The site on this HPt domain-containing protein poses a mixed chemical problem. Its mostly helical surface sets leucine, methionine and aromatic side chains beside aspartates and lysines, so a binder must cover greasy groups without stranding charged ones away from water.

Target sequence: MANSKHKQLDAINLSHGARVLGDEKTAKDLLAMFIQKLPIYQDEIHGHVAKQRFLELKEAIHGLKGATCYTSTPLLHAKVGEIDAFLSSNQFAIAPRETEKQQLVKLIAAMDHHIDDLQAHYEILIKS

Starting minibinder, 84 residues: MKLPEPLEESVTIGNSELFIFYDKITKDEDGNTVVEYHAELGTKKDGKLKVRSYSGISRFPKDSNISVKAQVIFDVLSELFSNQ

All structures and outcomes here are computed predictions, with no experimental check. Each design is made from the template, meaning the best design so far. The starting binder has no reliable placement on the target.

## Design 1: position 12

Tyrosine in place of Thr12 leaves predicted binding about unchanged relative to the template. This position lies on the binder's first strand. Neither version settles into a definite pose, so there are no contacts to compare, and the swap is dropped.

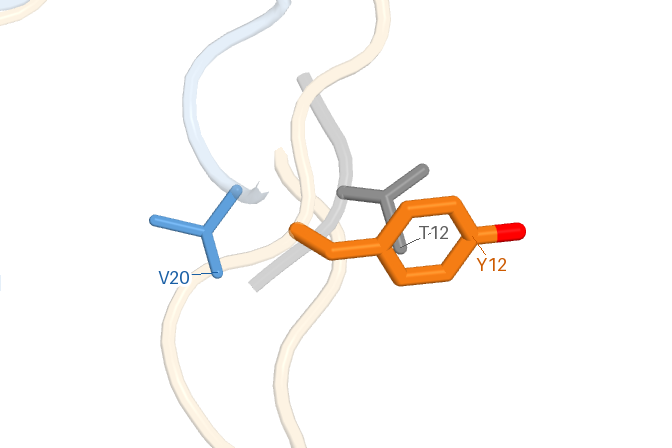
Tyrosine in place of Thr12 near target Val20, with the old side chain gray, the new one orange and the target blue. Here and below, any dashes link polar atoms that lie close in one sampled model; the text follows the consensus of the predictions, so the two can differ.

## Design 2: position 12

Versus the template, leucine in place of Thr12 is predicted to bind about equally well. An aliphatic side chain does no more than the aromatic one to locate the binder on the target. Thr12 stays.

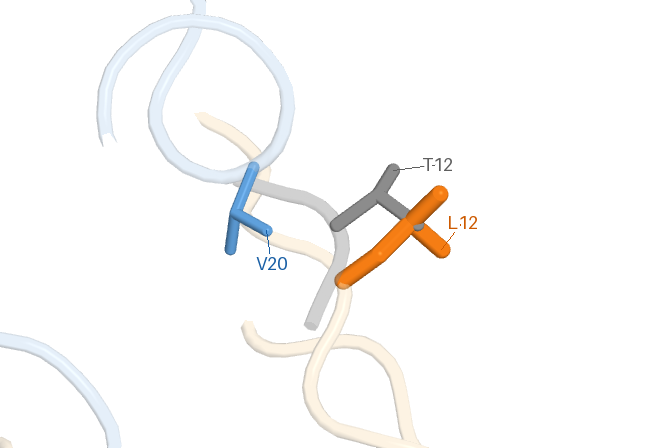
Leucine in place of Thr12, with target Val20.

## Design 3: position 77

With methionine in place of Leu77, the binder is expected to bind more avidly. It now takes a defined pose, with Met77 on its helix resting against target Tyr70. The flexible, unbranched chain may fit the ring better than forked leucine. This design becomes the template.

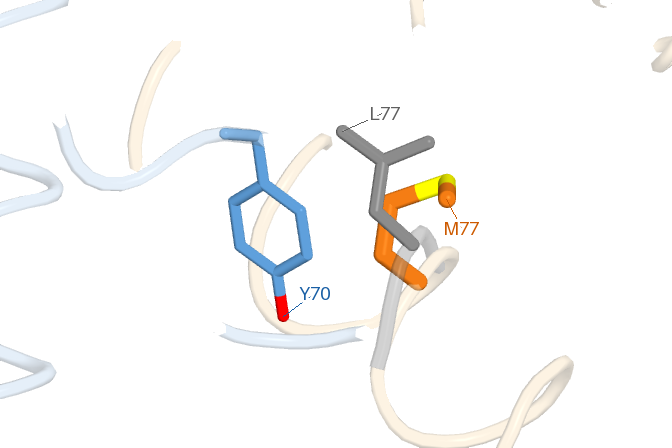
Methionine in place of Leu77, with target Tyr70.

## Design 4: positions 13 and 69

Predicted binding with valine in place of Ile13 and methionine in place of Lys69 is far weaker. In the template, Ile13 on the first strand lies against target Cys69 and Tyr70. The binder's helical Lys69 hydrogen-bonds to the backbone of target Leu21, forms a salt bridge with Asp23 and leans on Thr26.

Valine shortens a hydrophobic side chain, and methionine removes a charged hydrogen-bond donor. Either could explain why the pose is lost, and neither is kept.

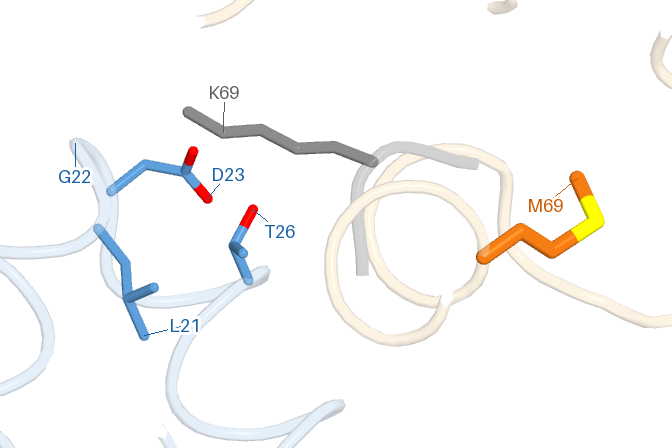
Methionine in place of Lys69, laid onto the template's pose, with target Leu21, Gly22, Asp23 and Thr26.

## Design 5: positions 69 and 74

Modelled affinity for methionine in place of Lys69 plus tyrosine in place of Phe74 is severely compromised, and no dependable pose remains. The template's helical Phe74 sits against target Leu30, Met33 and Lys37. Tyrosine brings a hydroxyl to that largely greasy patch while methionine removes lysine's polar bonds, so the costs cannot be separated. The template stands.

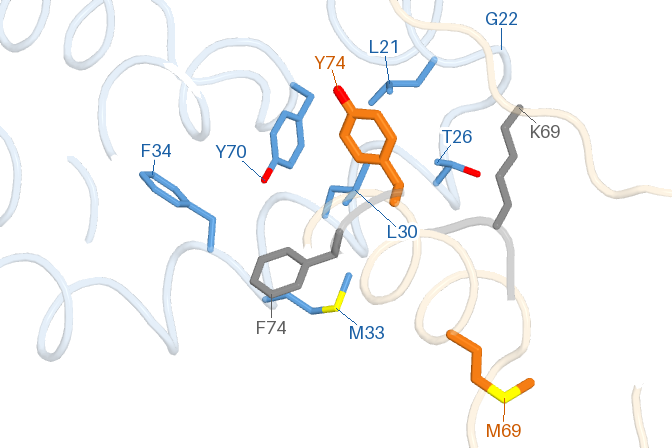
Tyrosine in place of Phe74 and methionine in place of Lys69, laid onto the template's pose, with target residues including Leu21, Thr26, Leu30 and Met33.

## Design 6: positions 67 and 69

Glycine in place of Ser67 with phenylalanine in place of Lys69 greatly weakens predicted binding relative to the template. Ser67, in a binder loop, hydrogen-bonds to target Asp29 through both backbone and side chain. Glycine lacks the hydroxyl and may loosen the loop, while phenylalanine cannot supply lysine's polar bonds. The placement becomes uncertain, and both swaps are dropped.

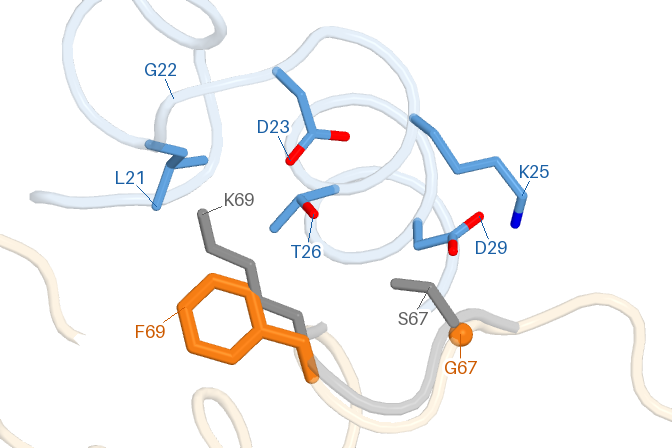
Phenylalanine in place of Lys69 and glycine in place of Ser67, with target residues including Leu21, Asp23, Thr26 and Asp29.

## Design 7: position 69

Versus the template, proline in place of Lys69 is predicted to bind far worse. A change here alone is enough to lose the pose. Proline offers no donor to target Leu21 and no charge to Asp23, though it may also distort the binder's helix. Lys69 stays.

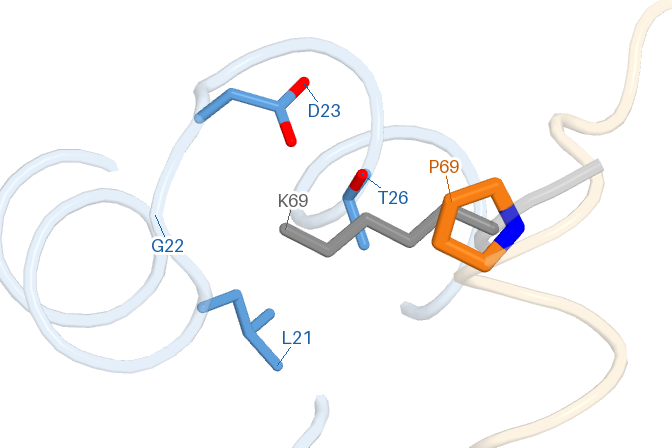
Proline in place of Lys69, with target Leu21, Gly22, Asp23 and Thr26.

## Design 8: positions 11 and 69

With threonine in place of Val11 and leucine in place of Lys69, the binder is expected to bind far less avidly, and it finds no clear pose. Both original residues meet target Leu21, Val11 by packing from the first strand and Lys69 by hydrogen bonding. The swaps make the greasy partner polar and the polar partner greasy, so both may contribute. Neither is carried forward.

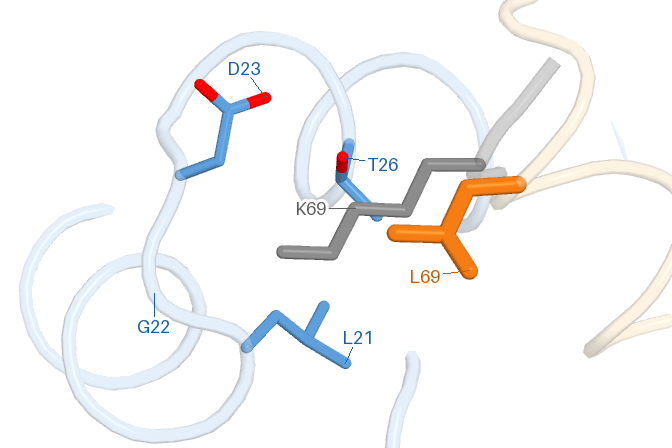
Leucine in place of Lys69, with target Leu21, Gly22, Asp23 and Thr26.

## Design 9: position 77

Computed binding with valine in place of Met77 is weaker. Valine still touches target Tyr70, so the contact alone does not explain the drop. Since leucine also trails methionine, a long unbranched chain probably fits best, and valine is a poorer helix former too. Met77 stays.

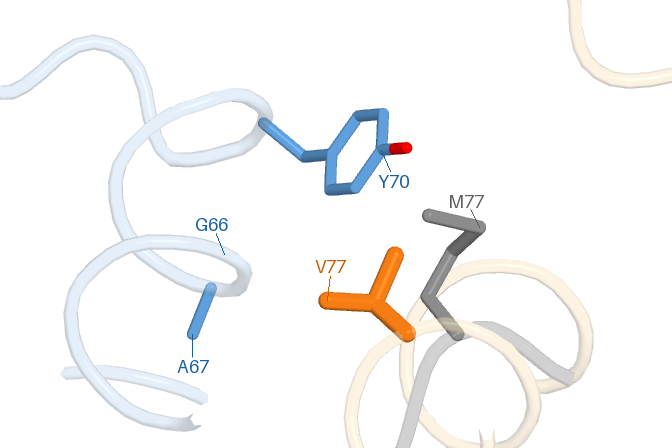
Valine in place of Met77, with target Gly66, Ala67 and Tyr70.

## Design 10: position 69

Predicted affinity for glutamate in place of Lys69 is severely compromised, with no settled pose. A carboxylate cannot donate a hydrogen bond to the backbone of target Leu21, and it would likely repel Asp23. Length and polarity alone seem insufficient here, and the template keeps lysine.

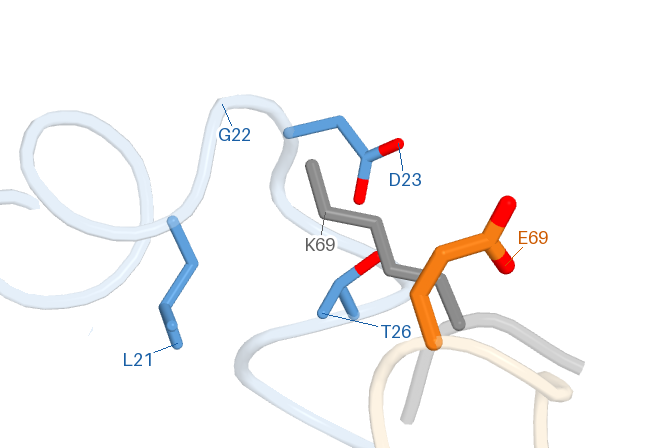
Glutamate in place of Lys69, with target Leu21, Gly22, Asp23 and Thr26.

## Design 11: position 81

Glutamate in place of Phe81 improves predicted binding relative to the template. The helical Phe81 lies against target Gly66, whereas glutamate only grazes Gly63 and Gly66. These contacts do not explain the gain, though a position at the rim may prefer a well-hydrated side chain. Glu81 joins the template.

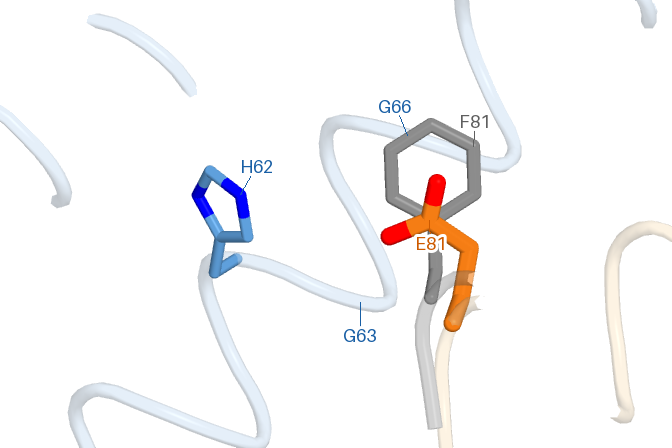
Glutamate in place of Phe81, with target His62, Gly63 and Gly66.

## Design 12: position 13

Versus the template, lysine in place of Ile13 is predicted to bind far worse. Lysine still meets target Cys69 and Tyr70 and also reaches Val20. Elsewhere, binder Ser67 gains a hydrogen bond to target Thr26, binder Phe74 reaches target Phe34, and binder Lys69 loses its salt bridge to target Asp23.

The added contacts evidently do not compensate, perhaps because a charge against this nonpolar patch is costly to strip of water. Ile13 stays.

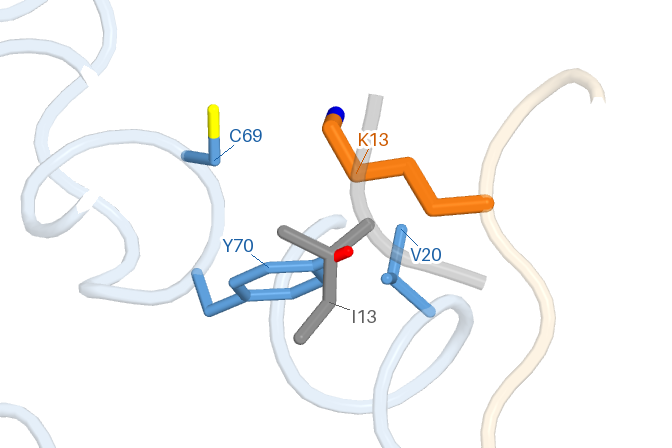
Lysine in place of Ile13, with target Val20, Cys69 and Tyr70.

## Design 13: position 74

With tryptophan in place of Phe74, the binder is expected to bind more avidly. The indole keeps the contacts with target Leu30, Met33 and Lys37 and extends to Phe34 and Tyr70. The larger ring system probably fills this hydrophobic patch more completely. Trp74 is carried forward.

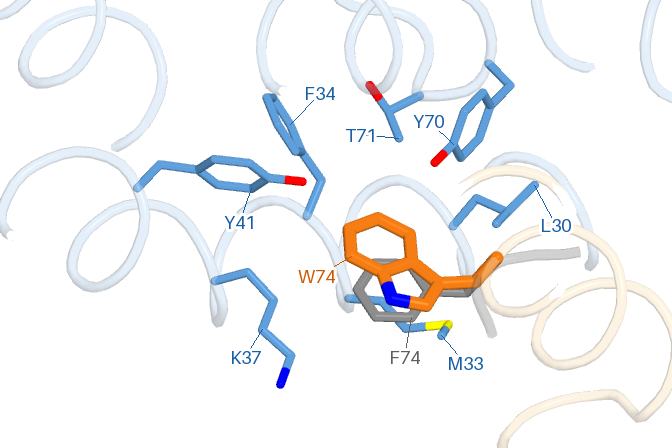
Tryptophan in place of Phe74, with target residues including Leu30, Met33, Phe34, Lys37 and Tyr70.

## Design 14: positions 12 and 21

Predicted binding with lysine in place of both Thr12 and Phe21 is stronger. Thr12 shares a backbone-to-backbone hydrogen bond with target Val20, which Lys12 only brushes. Binder position 21, on the second strand, has no lasting target contact before or after. The contacts leave the gain unexplained, and neither swap can be credited alone. Both enter the template.

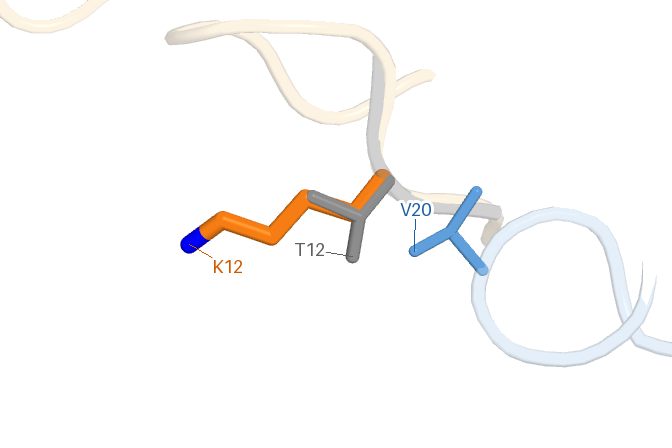
Lysine in place of Thr12, with target Val20.

## Design 15: positions 14 and 70

Modelled affinity for leucine in place of Gly14 plus arginine in place of Ala70 is severely compromised, and the pose is lost. Gly14, in a binder loop, skims target Cys69, while the helical Ala70 nestles against target Thr26, Asp29 and Leu30. Arginine may be too bulky for that space, or the loop may need glycine's flexibility. Both swaps are dropped.

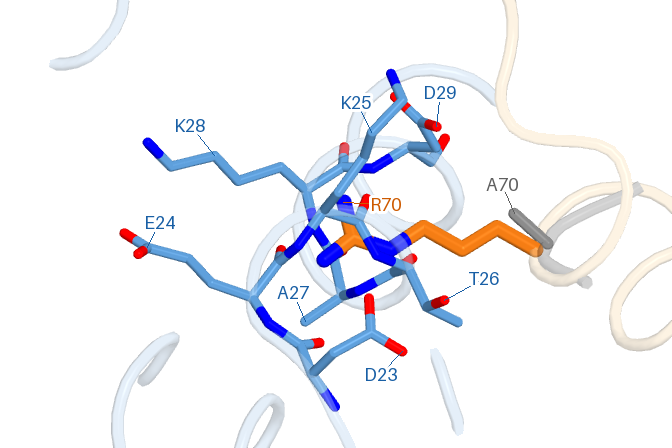
Arginine in place of Ala70, laid onto the template's pose, with target Asp23 through Asp29.

## Design 16: positions 6 and 83

Glutamate in place of Pro6 with glutamine in place of Asn83 improves predicted binding relative to the template. Neither loop position 6 nor helix position 83 steadily contacts the target in either version, so the effect appears indirect and cannot be assigned to one swap.

Binder Lys2 now rests against target Asp23 and Lys25, and binder Ser67 moves its side-chain hydrogen bond from target Asp29 to Thr26. Binder Lys69 loses its salt bridge to Asp23, which suggests that this pairing is dispensable. Both swaps are kept.

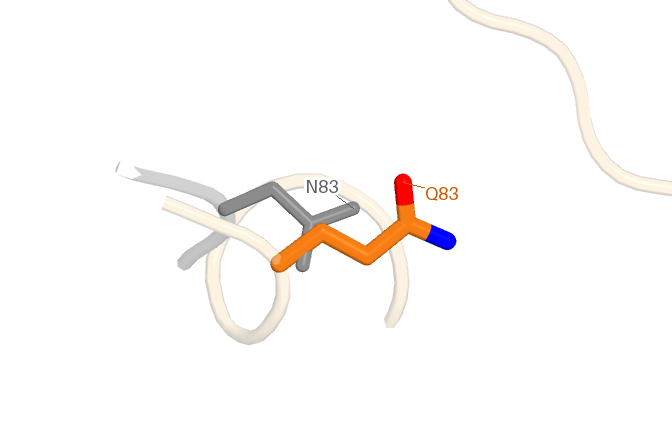
Glutamine in place of Asn83, with no target residue near enough to draw.

## What the target asks of a binder

Design 16 is the best overall, with a confidently modelled interface and far better predicted binding than the start. It carries Glu6, Lys12, Lys21, Trp74, Met77, Glu81 and Gln83.

Final sequence: MKLPEELEESVKIGNSELFIKYDKITKDEDGNTVVEYHAELGTKKDGKLKVRSYSGISRFPKDSNISVKAQVIWDVMSELESQQ

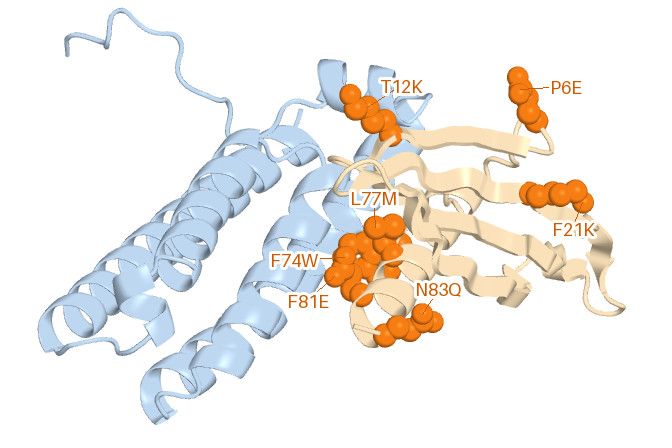
The final complex, with the target pale blue, the binder pale orange and side chains that differ from the start as orange spheres.

The predictions favor a hydrophobic helix face, with a large aromatic at binder position 74 spanning target Leu30, Met33, Phe34, Lys37 and Tyr70, and a flexible methionine at 77 against Tyr70. Binder Ile73, Val11 and Ile13 extend this nonpolar cover, and the small Ala70 fits close to target Thr26, Asp29 and Leu30.

At the polar edge they favor lysine at 69, apparently more for its hydrogen bond to the backbone of target Leu21 than for a salt bridge. Beside it, the binder loop from Asn65 to Ser67 hydrogen-bonds to target Lys25, Thr26 and Asp29. At position 81, glutamate is preferred to phenylalanine.

The predictions disfavor proline or glutamate at binder position 69, lysine at 13, and leucine or valine at 77. Hydrophobic replacements for Lys69 and added bulk at 14 or 70 also look best avoided, although that evidence comes only from paired swaps.